A proline in a glycine-rich loop is the most distinctive residue of this site on the target, a GrpB family protein. All conclusions about binding here rest on computation: structures and outcomes alike are predicted, not measured.

Target sequence: MKPPIVLTPYDPIWTDLFERERTALQRADIGWFRAIHHVGSTSIPGIAAKPIIDILVGLRCDDDGRACVEAMHQLGYEYRGDGGIPGRHYYRKGTPHTHHVHMWVESHPEYGRHLRFRDYLRSHPEEARAYEALKRELAERFVSDTLSYSQAKDEFCQRIDELARRQA

Starting minibinder, 70 residues: GKKLEIEVESDDDFDVNEALMKIVRQFAKQHGGIDADELYFKLQKKFGFNPMFMSLKHLEQIVEYLNKLN

Backbone model:
Amino acid sequence: MKPPIVLTPYDPIWTDLFERERTALQRADIGWFRAIHHVGSTSIPGIAAKPIIDILVGLRCDDDGRACVEAMHQLGYEYRGDGGIPGRHYYRKGTPHTHHVHMWVESHPEYGRHLRFRDYLRSHPEEARAYEALKRELAERFVSDTLSYSQAKDEFCQRIDELARRQA
Amino acid sequence: GKKLEIEVESDDDFDVNEALMKIVRQFAKQHGGIDADELYFKLQKKFGFNPMFMSLKHLEQIVEYLNKLN
Repeated sequence: MKPPIVLTPYDPIWTDLFERERTALQRADIGWFRAIHHVGSTSIPGIAAKPIIDILVGLRCDDDGRACVEAMHQLGYEYRGDGGIPGRHYYRKGTPHTHHVHMWVESHPEYGRHLRFRDYLRSHPEEARAYEALKRELAERFVSDTLSYSQAKDEFCQRIDELARRQA
Repeated sequence: GKKLEIEVESDDDFDVNEALMKIVRQFAKQHGGIDADELYFKLQKKFGFNPMFMSLKHLEQIVEYLNKLN
């Protein structure tokens, strides 16, 4: 039996955990990183989420995403290549995961998409609350079925992505 | 094997994006001269998926499509 899907009420410590990690990344940086952003559900105040800190890094150039592998390893990250998404450099930390780092050159469409999704929900509390309500309902309905939970959540997120794109 | 199949190793470790790329790379290898990243982007344009929010249903549709071309 798989463990239940658990959403944690919004915790302001998530911002502090991000800031700690941002500082560590900045200290390790030797010219690779142009920007470091808190993204994903833990970056949206007031809504429950799985407590994984998602970090978006803007790269100076694509090669730097791999060039920084040893520095990231010293910070506890495992390099996952693109993780199945072309153009991404993907890093994961923790067992179970506590941090995910998504690195892109800033001109890549996915870089902007991360920021637009976050910014839209930050500026539209009604949609942020709807997102939270959906996640709670799905967690109850798919108690130990992570795949079905993620699949239904993805449909909502695609709608928000479209709305955010049109607003930008 | 020519047939493309979705491999589910564990629900806790299943990642739709990694599964899709495994399928895309398998197809590209089977059909020599195809660049897997170029195929991925053509599929993305054709099916209109956002990789950060892609569903298992999208993956199943893509696998079915590729098997028809196989």

That proline, target P86, is surrounded by binder M21, D37, Y40 and F41. A second patch forms where binder loop residues 50 to 53 meet the target helices bearing R113, F117 and C157.

## Design 1: V8Y

V8Y enlarges a binder loop residue that has no steady contact with the target. Versus the starting design, the variant is predicted to be an equally good binder. The tyrosine finds no partner either, which likely explains the result, and V8 stays.

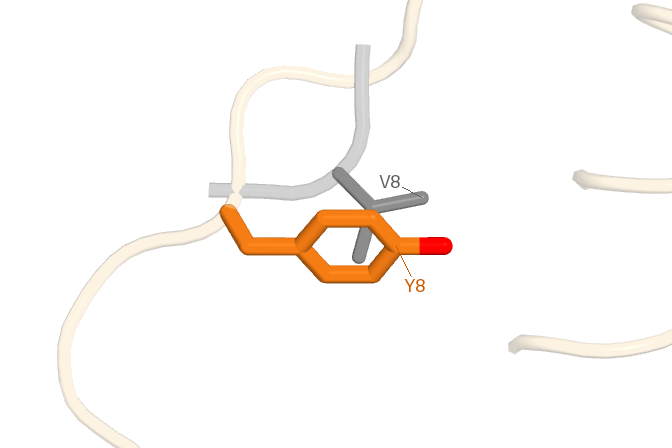
V8Y, with the old side chain gray and the new one orange; target residues, blue in close-ups, are too distant to appear. Here and below, any dashes link polar atoms that lie close in one sampled model; the text follows the consensus of the predictions, so the two can differ.

## Design 2: D11W and D37V

D11W replaces a binder loop aspartate salt-bridged to target K2. D37V replaces one in helix 2 that rests on target P86, near the like charge of D82. Together they are expected to make no difference to binding. W11 still touches K2 without the salt bridge, and V37 keeps P86. A lost attraction may offset a relieved repulsion, or both may matter little. Neither mutation is kept.

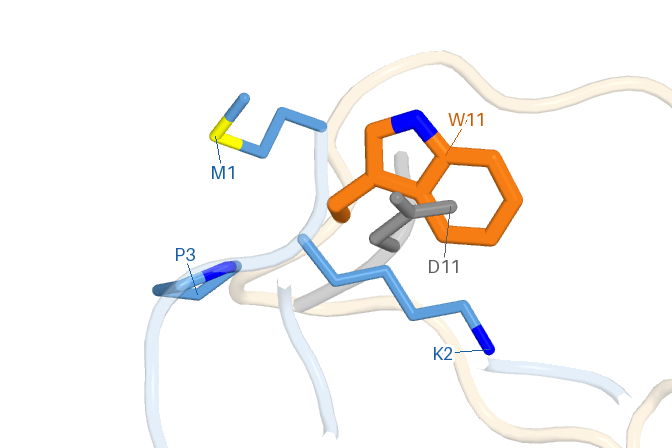
D11W beside target M1, K2 and P3.

## Design 3: D12W and N17Q

The binder is modified through D12W, at a loop residue that grazes target K2, P3 and T146, and N17Q, at a helix 1 residue lying against target G84 and I85. Its predicted affinity falls. The variant cannot be placed reliably, so neither mutation can be singled out, and both are dropped.

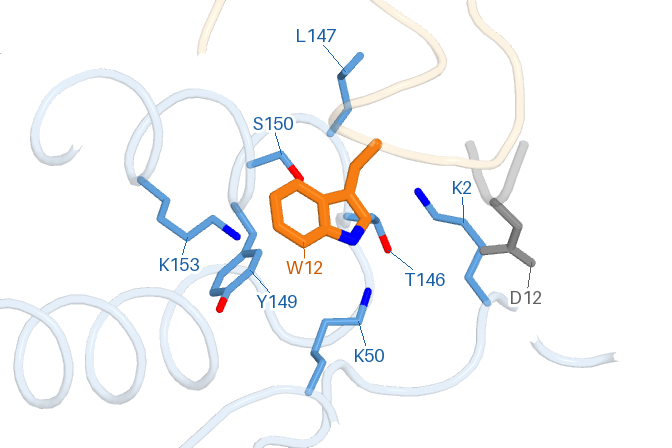
D12W laid onto the earlier pose, near target K2, T146 and L147.

## Design 4: N17E and E18W

N17E and E18W alter neighbors in binder helix 1, where N17 touches target G84 and I85, and E18 touches G83 and pairs with R80. Predicted affinity is far lower than for the best design so far. No trustworthy pose emerges. Tryptophan cannot keep the salt bridge, a plausible cost, but the new charge at 17 may also contribute. Both are discarded.

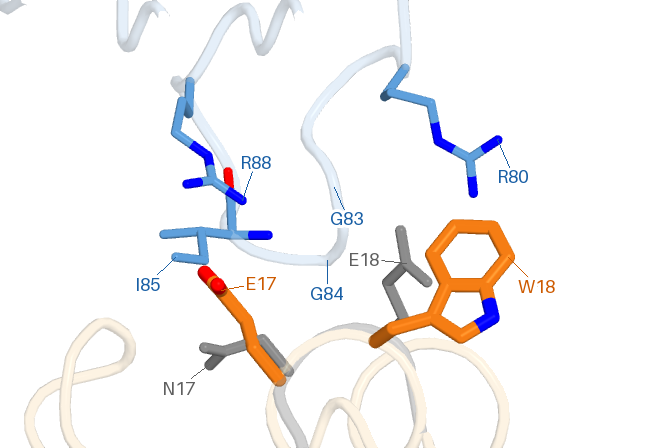
N17E and E18W laid onto the earlier pose, with target R80, G83, G84 and I85.

## Design 5: D37I and P51V

D37I changes the binder aspartate beside target D82 and P86, while P51V changes a loop proline touching target I85 and E110. Versus the best design so far, this variant is predicted to be the weaker binder. Its pose is uncertain. Since the similar valine is tolerated at 37 in design 2, losing proline's backbone restraint is the likelier cause, though it is not isolated. Neither is kept.

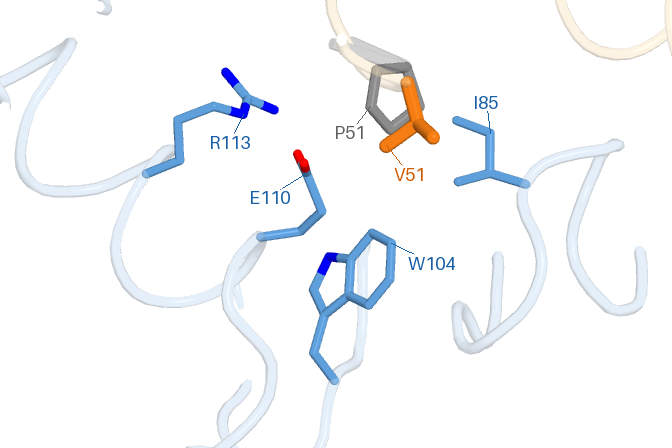
P51V among target I85, W104, E110 and R113.

## Design 6: F14Y

F14Y adds a hydroxyl to a binder loop ring that leans on target L147. It is expected to impair binding. The pose shifts: Y14 meets target Y90, and despite new contacts elsewhere, binder N50, P51 and F53 lose packing against R113, E110 and D161, respectively. The more polar ring may favor a poorer seating of the whole binder. F14 stays.

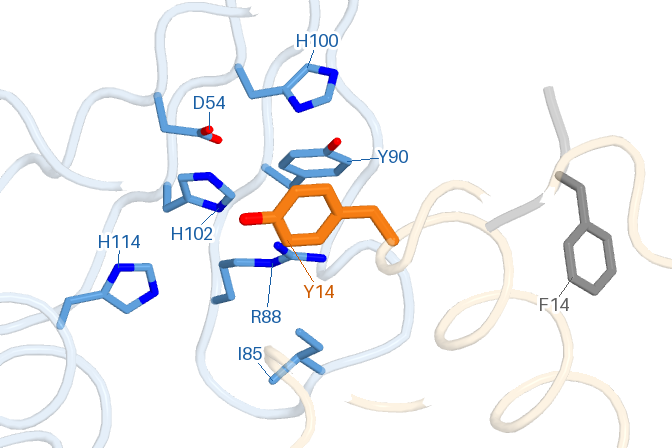
F14Y, with the old binder laid onto the new pose, near target I85, R88 and Y90.

## Design 7: Y40F

Y40F removes the hydroxyl from a binder helix 2 tyrosine packed against target P86, and predicted affinity falls sharply. The model settles on no dependable pose. The hydroxyl appears important, although the starting contacts show no hydrogen bond to explain why. Y40 stays.

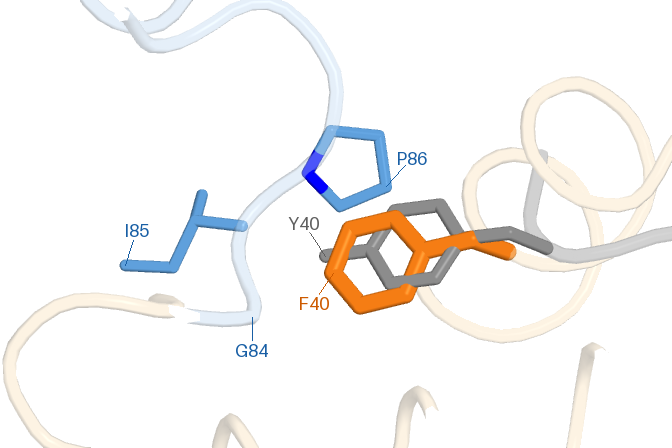
Y40F beside target G84, I85 and P86.

## Design 8: N17Y and R25L

In binder helix 1, N17Y enlarges the residue against target G84 and I85, and R25L removes a salt bridge to target D82. Expected affinity is much lower than for the best design so far. With no reliable pose, crowding at the target loop and the lost charge pair both remain possible causes. Both mutations are dropped.

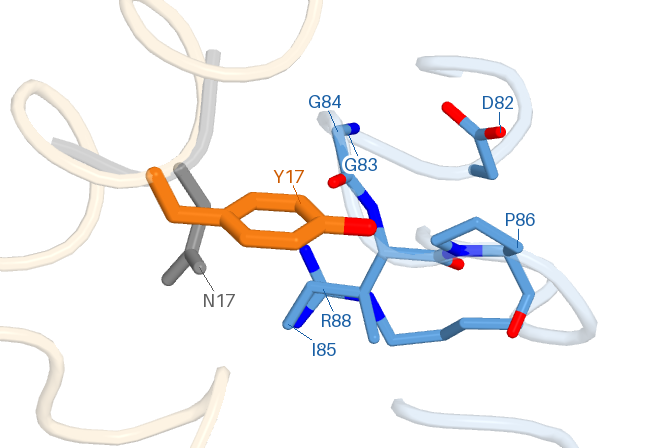
N17Y laid onto the earlier pose, along target residues D82 to P86.

## Design 9: F53Y

F53Y alters a binder loop residue nestled among target F117, C157, Q158 and D161, with a backbone hydrogen bond to Q158. The variant is modelled as a weaker binder than the best design so far. Its placement is unresolved, but a hydroxyl may be costly to bury beside F117 and C157. F53 stays.

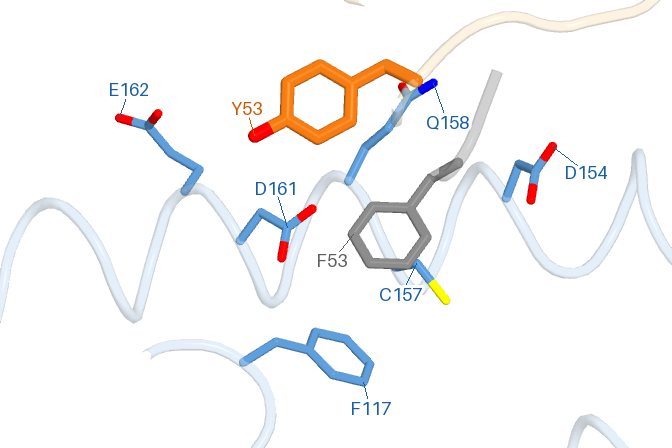
F53Y among target F117, C157, Q158 and D161.

## Design 10: H58S

H58S shortens a binder helix 3 residue that only brushes target Q158. It makes no predicted difference to binding. Serine has just glancing contact with target D154 and Q158, so the position seems to contribute little in this design. H58 is retained.

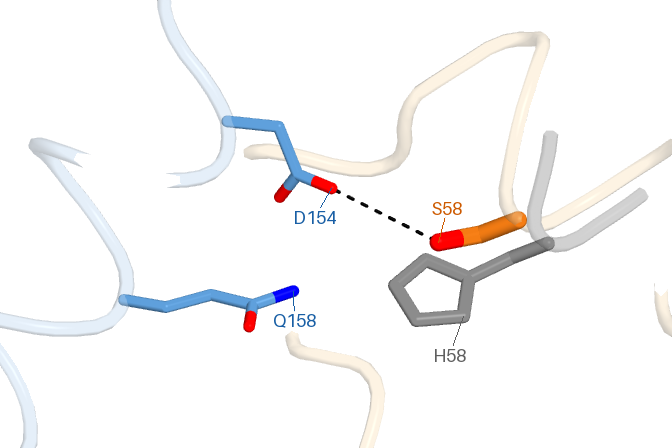
H58S near target D154 and Q158.

## Design 11: M54H

The binder is modified through M54H, at a loop residue in marginal contact with target D154, and its computed affinity falls. No clear pose results, and so faint an original contact does not explain the loss. M54 stays.

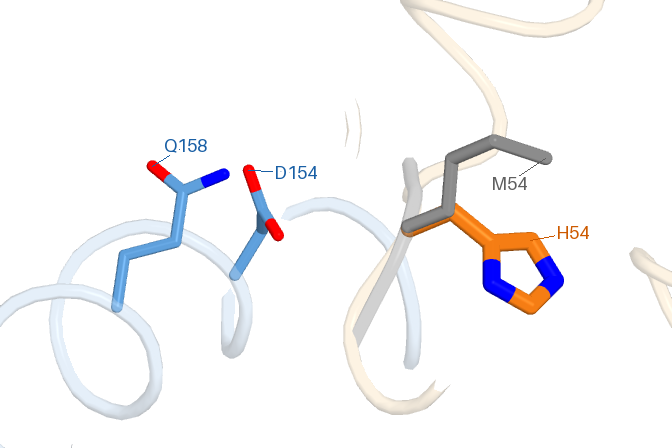
M54H near target D154 and Q158.

## Design 12: D37Y

D37Y puts an aromatic ring in place of the binder aspartate that touches target P86 close to D82. Predicted affinity is higher than for the best design so far. Y37 keeps P86 and hydrogen-bonds to D82. Elsewhere, binder N50 gains a hydrogen bond to target R113 and M52 gains packing on R113 and F117, while L56 leaves Q151.

Neither earlier variant that removes this charge is predicted to improve, though each carries a second mutation. The benefit therefore likely comes from turning a repulsion into a hydrogen bond while still covering the proline. D37Y is carried forward.

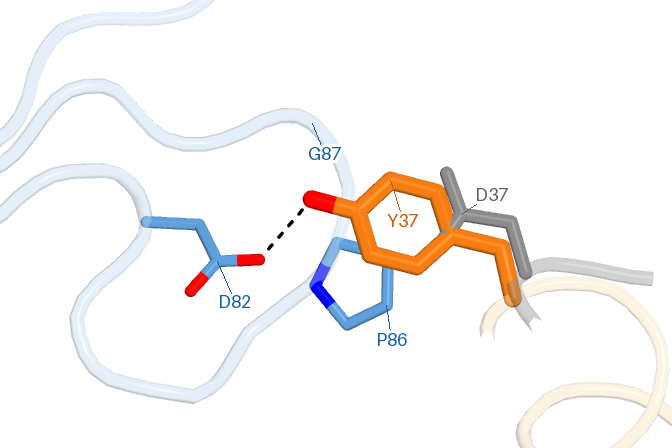
D37Y beside target D82, P86 and G87.

## Design 13: K57Y

K57Y replaces a binder helix 3 lysine that scarcely reaches target Q151. Versus the best design so far, the variant is expected to be the stronger binder. Y57 lies against target S150 and Q151 and makes a backbone hydrogen bond to S150, while neighboring H58 now packs against and hydrogen-bonds to target D154. This firmer seat for helix 3 apparently outweighs losing the contacts of binder F14 with L147, N17 with G84 and R25 with D82. K57Y joins D37Y.

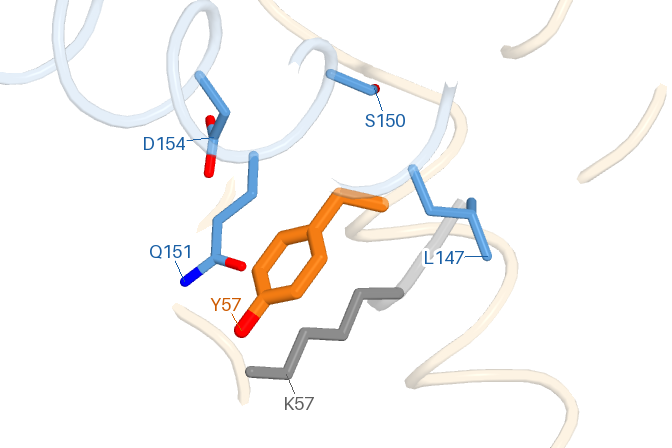
K57Y with target L147, S150, Q151 and D154.

## Design 14: S10E and N50I

S10E changes a binder loop residue with no lasting target contact, and N50I changes one that rests on target R113. The pair is predicted to improve binding. E10 remains unengaged, whereas I50 packs against both R113 and Q158, although binder P51 loses target E110. The contacts point to isoleucine, which can cover the aliphatic stems of those polar side chains, but this design alone cannot assign credit. Both mutations are carried forward.

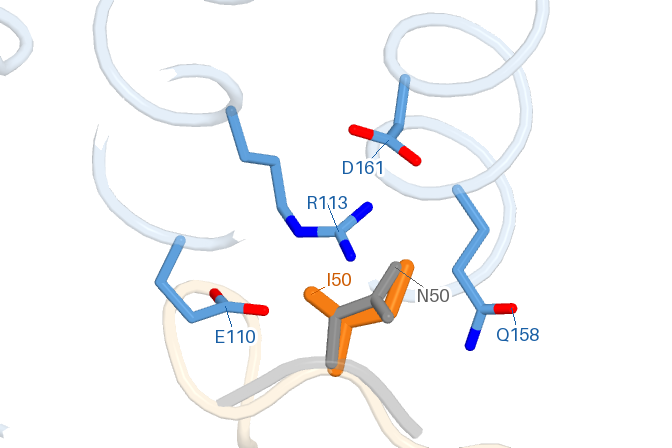
N50I among target E110, R113, Q158 and D161.

## Design 15: Y40W

Y40W enlarges the binder ring against target P86, and predicted affinity holds steady. W40 keeps that packing and hydrogen-bonds to the backbone of target G84. Tyrosine and tryptophan both have a hydrogen-bond donor that phenylalanine lacks, which may explain the pattern at this position. Y40 is retained.

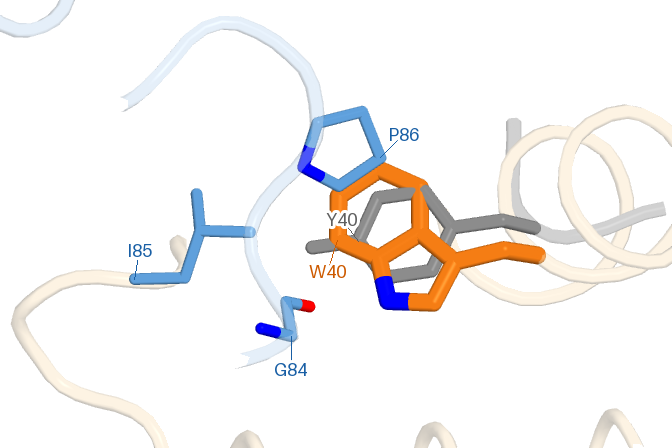
Y40W beside target G84, I85 and P86.

## Design 16: F53K

F53K puts a charge in place of the binder ring that now contacts target R113, F117, C157 and D161. Modelled affinity is far lower than for the best design so far. K53 keeps only F117 and C157, and binder M52 loses R113 and F117, despite some new contacts nearby. A flexible cation likely fills this partly hydrophobic pocket poorly, especially beside R113. F53 stays.

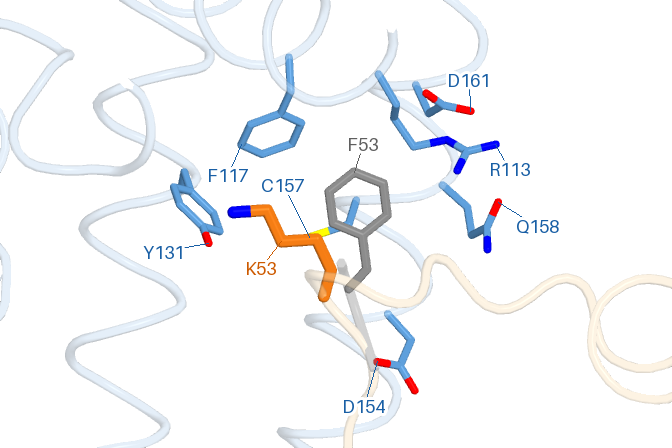
F53K among target R113, F117, C157 and D161.

## Design 17: I50N

I50N restores asparagine where the binder's isoleucine touches target R113 and Q158, leaving E10 in place. Versus the best design so far, the variant is predicted to be the weaker binder. N50 touches and hydrogen-bonds to R113 but loses Q158, suggesting that nonpolar packing is worth more here than that bond. The reversal isolates a benefit from I50, which stays.

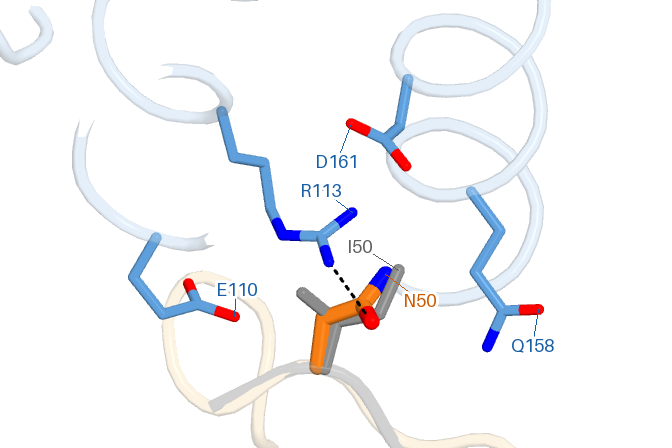
I50N among target E110, R113, Q158 and D161.

## Design 18: G48R

G48R adds a long side chain to a binder loop glycine that skims target Q158. It is expected to make no difference to binding. R48 forms a backbone hydrogen bond to Q158, while binder Y57 loses a hydrogen bond to target Q151, perhaps an even trade. G48 stays.

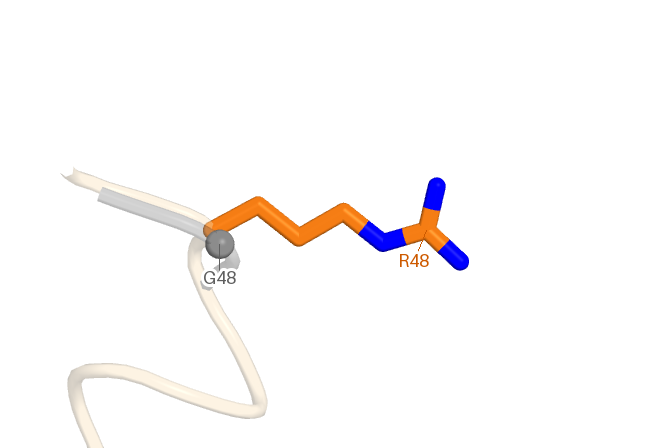
G48R, with no target residue near enough to be drawn.

## What this target wants

The best design overall is design 14, carrying S10E, D37Y, N50I and K57Y. It is predicted to bind far better than the start, with a confidently modelled interface.

Final sequence: GKKLEIEVEEDDDFDVNEALMKIVRQFAKQHGGIDAYELYFKLQKKFGFIPMFMSLYHLEQIVEYLNKLN

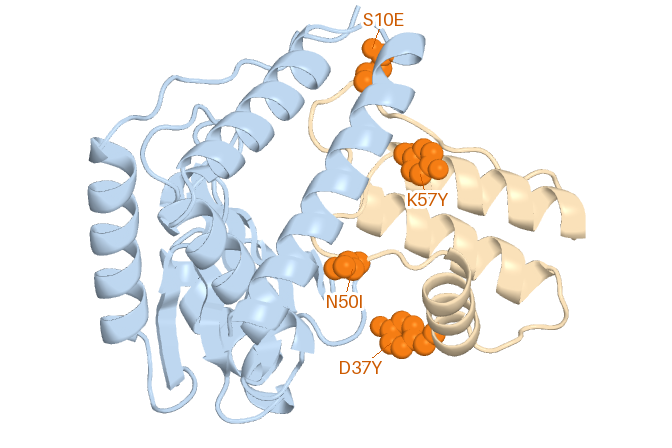
The final complex, with the target pale blue, the binder pale orange and side chains that differ from the start as orange spheres.

Around target P86, the predictions favor a hydrophobic collar of binder M21, Y37, Y40 and F41. Position 37 does best with a ring that also hydrogen-bonds to target D82, and position 40 with an aromatic bearing a donor, either tyrosine or tryptophan. Binder N17 against target I85, E18 paired with R80, and P51 against I85 appear worth keeping, though each is changed only in double mutants.

Along the target helices, the predictions favor nonpolar binder residues: I50 against R113 and Q158, M52 against R113, H114 and F117, and F53 against F117 and C157. Binder Y57 extends the interface over target S150 and Q151, with H58 reaching D154.

The predictions disfavor a hydroxyl or positive charge at binder position 53, phenylalanine at 40, tyrosine at 14 and histidine at 54. Larger side chains at peripheral positions 8 and 48 bring no predicted gain.